# Tuning a nanobody against a Bradyrhizobium DUF1330 protein

The target was a DUF1330 domain-containing protein from Bradyrhizobium, possibly a single domain of it. The site combined a helical stretch with neighbouring strands and loops, mixing hydrophobic side chains with acidic ones.

Target sequence: MKILYQYVAPKVGAKIRLIEGTAFVPATPFQPATERRAFAVTLDIPGEYATFERYHDVEYAAGAFISTCEMFGDVMMRNQVVFVP

Starting nanobody: QVQLVESGGGLVQAGGSLRLSCAASGFISSNYFIWWYRQAPGKEREWVAAIYSKGNSTWYADSVKGRFTISRDNAKNTVYLQMNSLKPEDTAVYYCNVRERLPGGGVGNYWGQGTQVTVSA

A model of the two together, with the target as the first chain:
């Protein structure tokens, strides 16, 4: 498996990864068995909680990675100056 | 449509205690993160504490660690911030922020209107 992207949430220390691997595709009468690209989004809160969400589509996996990063990131740290959205 | 209502703020003497609540109206998924922030007049908004809906994970800013405790009641869709040993520097408007993983993808990001906490010397 290959890590494509990693984000470490600065306040909570959660580690989020977008991972690429392979999935087995069985043979049919007209096609041999093959492997195809597969993806996962992982969340790891050390010693507390971990998840592994699988995807066949890189766009869905990237979206899930971004959404997970948005949940665990502290975007307000960049806006702690007087700027209010 | 999700709305958040903070409550429990007020005036208290230093050394006292308050418990803040953040109650959600409407349904939130089982995959959410709740953040507490505070903002004093003339200062930047700062992070205070956080709790994740899964597992037992809680986090605190160094300035409140040991004095504040965050907890949740999933049956009531409510998160609490227990504030003990309050100091004048804890005076601020306290805000809750809820981020939830949406079923169709993306993140719901909700803020309350805030509750005032004033700690007198």

All structures and outcomes here were computed, and none was measured experimentally. Numbering runs sequentially along each chain, without an antibody scheme. Every replacement was made in the binder, on the best design so far, called the incumbent.

## Trial 1: Positions 52, 59 and 99

The predicted effect of Tyr52→Trp + Trp59→Tyr + Arg99→His on affinity was detrimental. In CDR2, Tyr52 had rested on target Leu43, Ile45, Tyr49 and Phe72, while Trp59 hydrogen-bonded to the target's Val12 backbone. Arg99 in CDR3 had bonded to the backbone of target Glu70, Met71 and Gly73. The variant had no reliable pose, and no single replacement could be blamed.

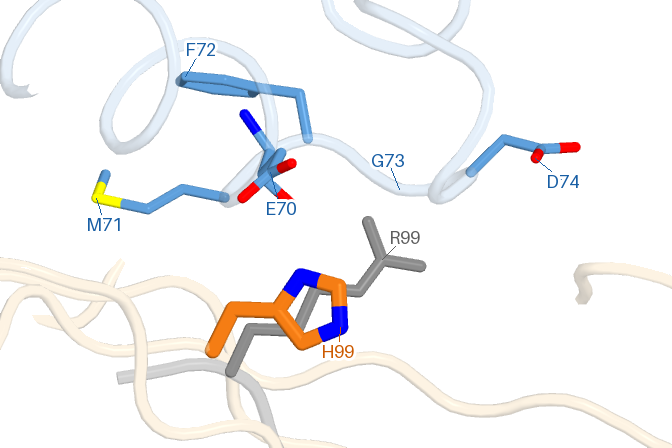
Arg99→His near target Glu70, Met71 and Gly73, with the old side chain gray, the new one orange and target residues blue. Throughout, dashed lines are the polar contacts of just the one model drawn; the text follows the consensus of the predictions, so the two can differ.

## Trial 2: Position 101

With Arg101→Gly, predicted binding went down. This CDR3 arginine had made a salt bridge with target Glu53, hydrogen-bonded to Tyr55 and Thr68, and lain against Ala64 and Met71. Glycine offers neither charge nor reach, which probably explains why no dependable pose emerged.

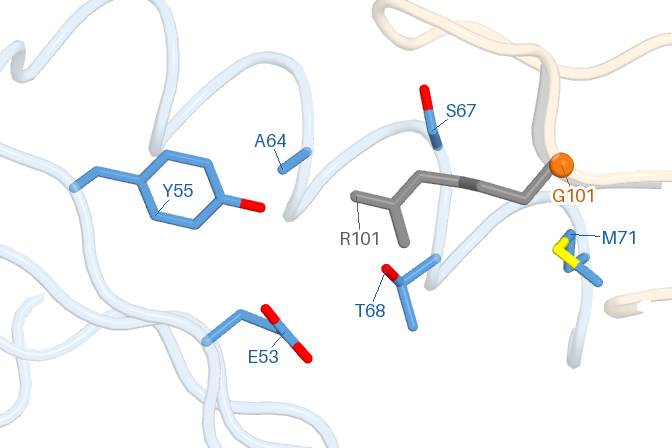
Arg101→Gly with target Glu53, Tyr55, Thr68 and Met71.

## Trial 3: Positions 57, 99 and 107

Ser57→Asp + Arg99→Trp + Val107→Asp was expected to weaken the complex greatly, and its placement was uncertain. Ser57 had grazed target Ile45 and Glu48, and Val107 had leaned on target Ser67 and Met71. Adding carboxylates near an acidic surface may have compounded the loss of Arg99.

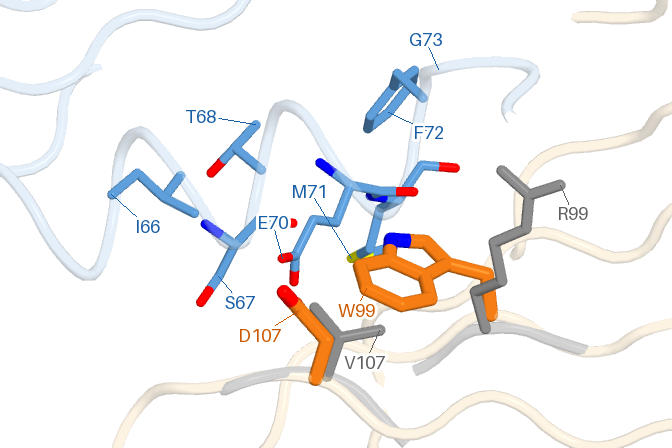
Arg99→Trp and Val107→Asp, overlaid on the earlier pose, near target Ser67, Glu70 and Met71.

## Trial 4: Position 28

For Ile28→Thr, the modelled effect on affinity was unfavorable, with no trustworthy pose. Ile28 in CDR1 had made no lasting contact with the target, so the contacts did not explain this result.

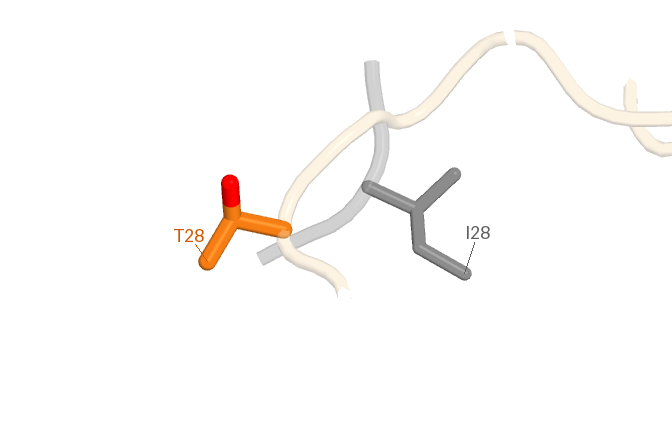
Ile28→Thr, with no target residue near enough to draw.

## Trial 5: Positions 54, 99 and 100

With Lys54→Asn + Arg99→Asn + Glu100→Tyr, predicted binding fell sharply, leaving no reliable pose. Lys54 had lain against target Tyr49, and Glu100 had only brushed target Met71. Asparagine at 99 was plausibly too short to reach arginine's backbone partners, though the other replacements may have contributed.

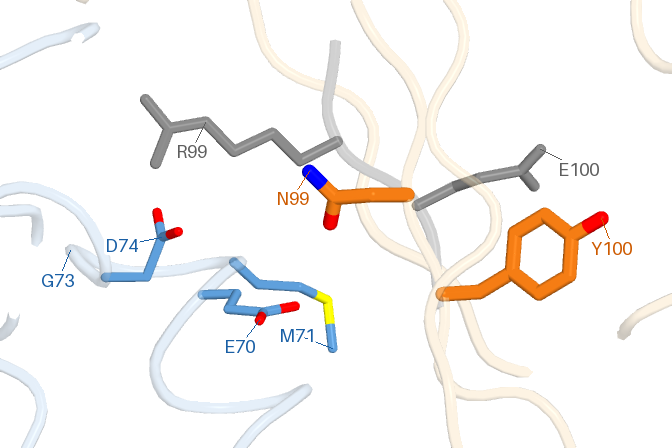
Arg99→Asn and Glu100→Tyr near target Glu70, Met71 and Gly73.

## Trial 6: Positions 52, 99 and 106

Tyr52→Gly + Arg99→His + Gly106→Ile was expected to leave a much weaker complex. It removed both the ring covering the target's hydrophobic patch and the arginine, and added bulk where the binder's backbone had bonded to target Ser67. Without a credible pose, these effects could not be separated.

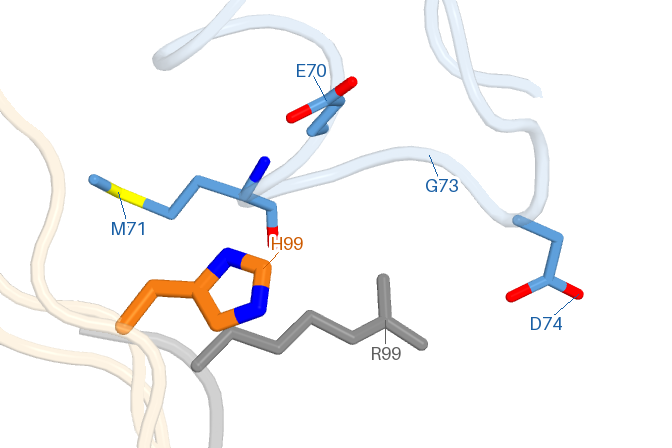
Arg99→His beside target Glu70, Met71, Gly73 and Asp74.

## Trial 7: Positions 56, 99 and 109

The computed effect of Asn56→Gly + Arg99→Tyr + Asn109→Gln on affinity was strongly detrimental, and the pose was unresolved. Asn56 had hardly reached target Glu48, and Asn109 had no stable partner. That made losing Arg99 the likeliest cause, without proving it.

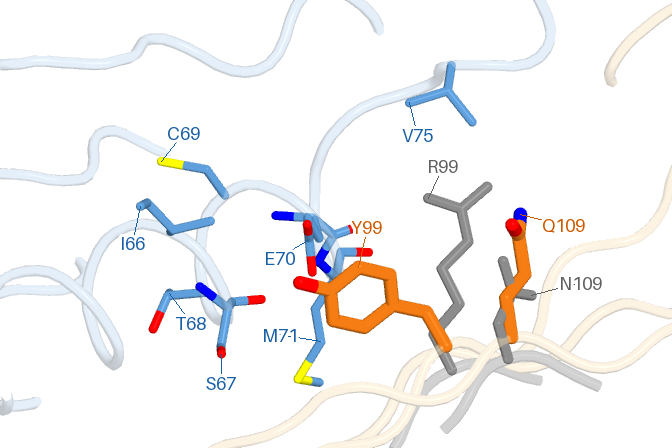
Arg99→Tyr and Asn109→Gln, superimposed on the earlier pose, near target Ser67, Glu70 and Met71.

## Trial 8: Position 31

After Asn31→Leu, predicted binding dropped. Asn31 in CDR1 had only skimmed target Met71. Leucine might seem a natural partner for methionine, but the variant could not be placed reliably, and that faint contact offered little explanation.

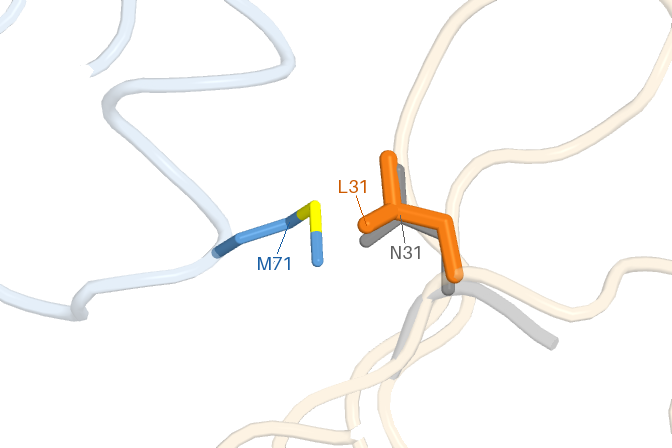
Asn31→Leu beside target Met71.

## Trial 9: Position 55

Gly55→Ser was expected to strengthen the complex, and it became the incumbent. Glycine had made no consistent contact, whereas serine settled against target Tyr49. Nearby, binder Ser57 gained a hydrogen bond to target Glu48. A small side chain may have both added contact and steadied CDR2.

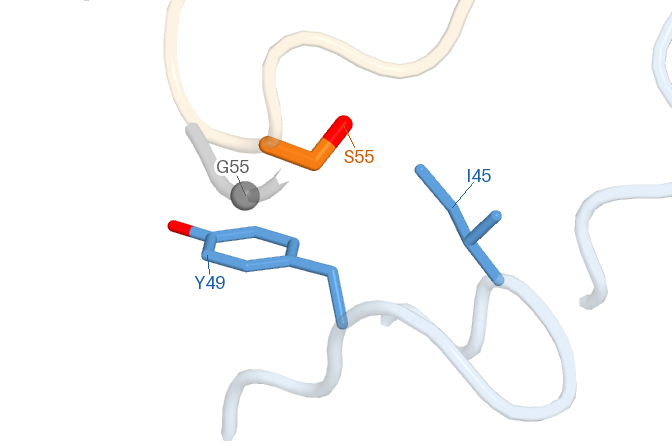
Gly55→Ser with target Ile45 and Tyr49.

## Trial 10: Positions 33, 54 and 55

The predicted effect of Phe33→Val + Lys54→Ile + Ser55→Thr on affinity was beneficial, and all were carried forward. Val33 in CDR1 kept the phenylalanine's contacts with target Met71 and Phe72 but gave up Val12. Ile54 and Thr55 stayed against target Tyr49. Compact, branched side chains may have fitted more snugly, but the contacts showed no clear source for the gain.

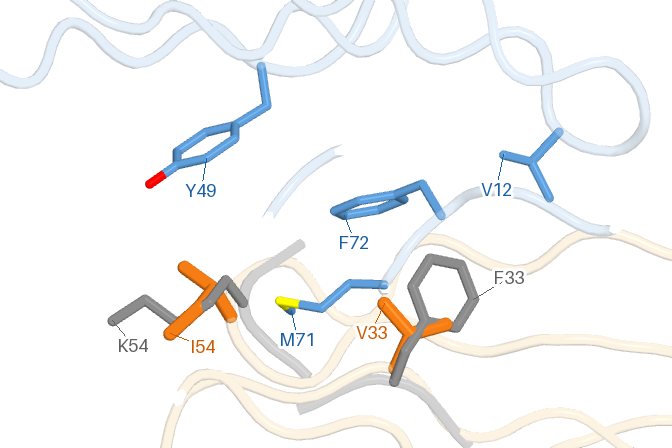
Phe33→Val and Lys54→Ile with target Val12, Tyr49, Met71 and Phe72.

## Trial 11: Positions 32, 57 and 99

With Tyr32→Phe + Ser57→Asp + Arg99→Phe, predicted binding went down steeply. Phe99 lay on target Glu70 and Met71 but could not reproduce arginine's backbone hydrogen bonds. Asp57 touched target Ile45 and traded a hydrogen bond to Glu48 for likely repulsion. Position 32 still only grazed target Met71. Binder Arg101 gained bonds to target Ser67 and Thr68, while binder Gly106 lost its bond to Ser67.

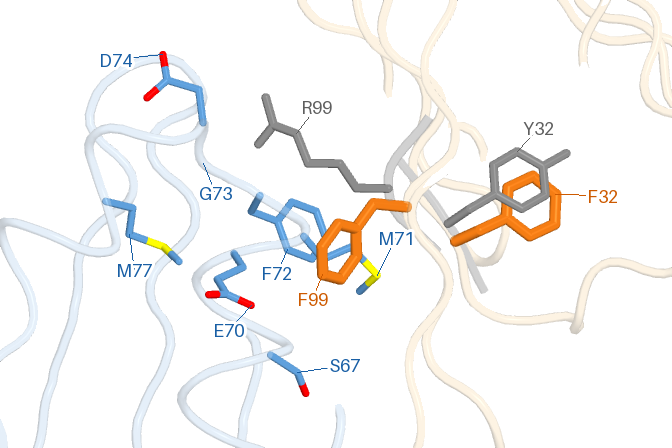
Arg99→Phe and Tyr32→Phe near target Glu70, Met71 and Gly73.

## Trial 12: Position 32

Tyr32→Phe alone was expected to leave the complex essentially unchanged, so the incumbent stayed. Either ring merely brushed target Met71, suggesting that the hydroxyl mattered little. It also pointed to positions 57 and 99 as the source of the previous loss.

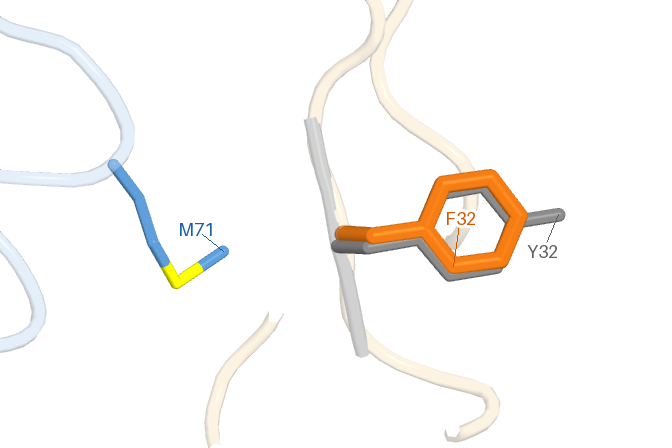
Tyr32→Phe next to target Met71.

## Trial 13: Position 52

For Tyr52→Leu, the modelled effect on affinity was severely detrimental. Leucine kept target Phe72 but lost Leu43, Ile45 and Tyr49. Binder Trp35, Ile54 and Val107 also lost contacts, despite new ones from Trp59 and Arg101. Hydrophobicity alone was apparently insufficient, and the patch seemed to need tyrosine's breadth and reach.

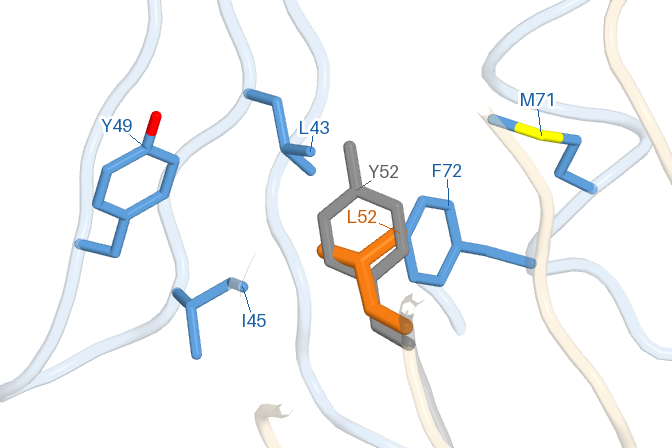
Tyr52→Leu with target Leu43, Ile45, Tyr49 and Phe72.

## Trial 14: Positions 57, 59 and 99

With Ser57→Tyr + Trp59→Met + Arg99→Tyr, predicted binding declined heavily and the pose moved. Tyr57 rested on target Ile45 and Glu48 without serine's hydrogen bond. Met59 still touched target Val12 but lacked the indole NH to bond with its backbone. Tyr99 bonded to target Glu70 but not Gly73, and binder Gly106 and Val107 lost their hold on the helix. These combined losses probably outweighed the new contacts.

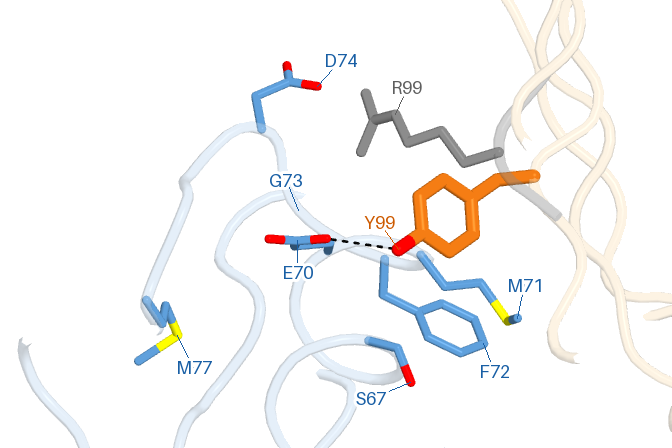
Arg99→Tyr near target Glu70, Met71 and Gly73.

## Trial 15: Positions 50, 52 and 99

Ala50→Trp + Tyr52→Phe + Arg99→His was expected to weaken the complex substantially, and no convincing pose was found. Ala50 had just reached target Val12, so tryptophan may have crowded that spot. With Arg99 also gone, the value of the Tyr52 hydroxyl remained unknown.

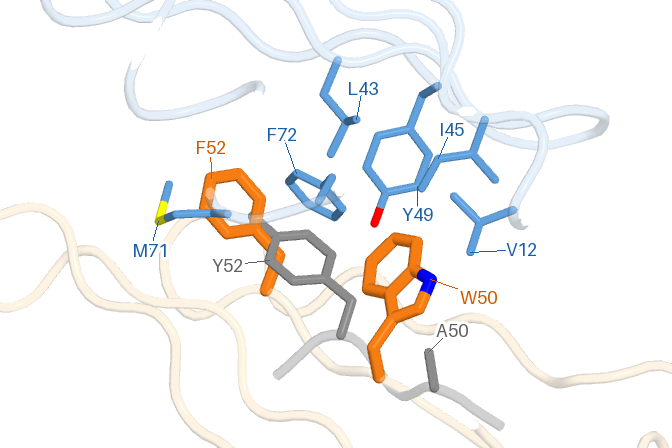
Tyr52→Phe and Ala50→Trp with target Val12, Ile45, Tyr49 and Phe72.

## Trial 16: Positions 54, 57 and 107

The computed effect of Ile54→Lys + Ser57→Thr + Val107→Thr on affinity was favorable, making this the incumbent. Thr107 gave up valine's contact with target Met71 but hydrogen-bonded to Ser67 and Glu70, and binder Arg101 bonded to target Thr68. The restored Lys54 only grazed target Tyr49, while Thr57 lay against target Glu48 without serine's hydrogen bond. A hydroxyl on the helix's polar face was a plausible source of the gain, though it was never tested alone.

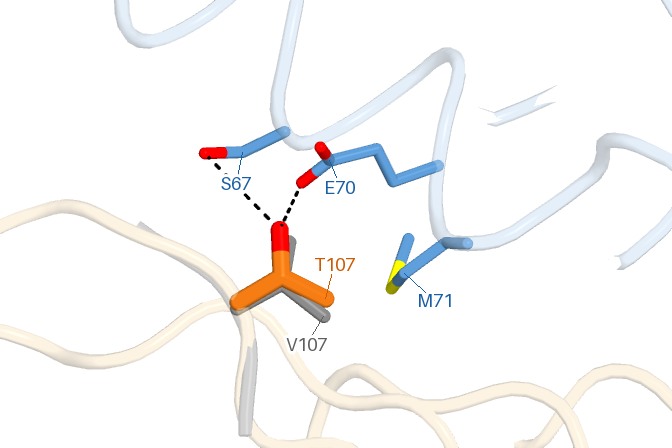
Val107→Thr with target Ser67, Glu70 and Met71.

## Trial 17: Positions 31, 100 and 106

With Asn31→Glu + Glu100→Arg + Gly106→Tyr, predicted binding went down, and the incumbent stayed. Asn31, by then resting on target Met71, gave way to a carboxylate close to target Glu53. Tyr106 lost glycine's backbone bond to target Ser67, only brushing it and Arg78. Position 100 remained marginal, and binder Arg101 lost its bond to target Thr68. Repulsion and a disturbed CDR3 could both have contributed.

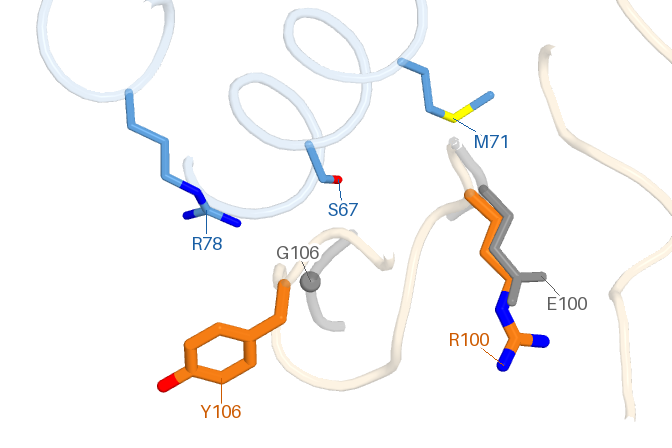
Gly106→Tyr and Glu100→Arg near target Ser67, Met71 and Arg78.

## The best design and what the target wants

The best design came from trial 16 and differed from the start by Phe33→Val + Gly55→Thr + Ser57→Thr + Val107→Thr. It was predicted to bind far better than the starting nanobody, although its modelled interface was only moderately confident.

Final sequence: QVQLVESGGGLVQAGGSLRLSCAASGFISSNYVIWWYRQAPGKEREWVAAIYSKTNTTWYADSVKGRFTISRDNAKNTVYLQMNSLKPEDTAVYYCNVRERLPGGGTGNYWGQGTQVTVSA

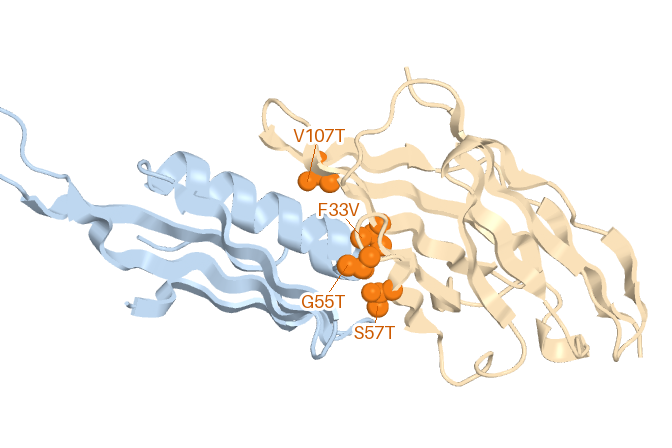
The final complex, with the target pale blue, the binder pale orange and side chains that differ from the start as orange spheres.

The predictions favored aromatic cover for the target's hydrophobic surface: binder Tyr52 across Leu43, Ile45, Tyr49 and Phe72, with binder Trp35 and Trp59 around Val12. They also favored two CDR3 arginines, Arg101 pairing with target Glu53 and Arg99 bonding to the backbone of target Glu70 and Gly73. Every variant lacking Arg99 fared worse, although each carried other replacements too.

Around that core, the preferred binder residues were small: valine at 33, glycine at 106, and threonine at 55, 57 and 107, facing target Tyr49, Glu48 and Ser67/Glu70 respectively. The predictions argued against shrinking Tyr52 or replacing either arginine and, on evidence from combined replacements only, against bulk at 106 or acidic side chains near target Glu48 and Glu53.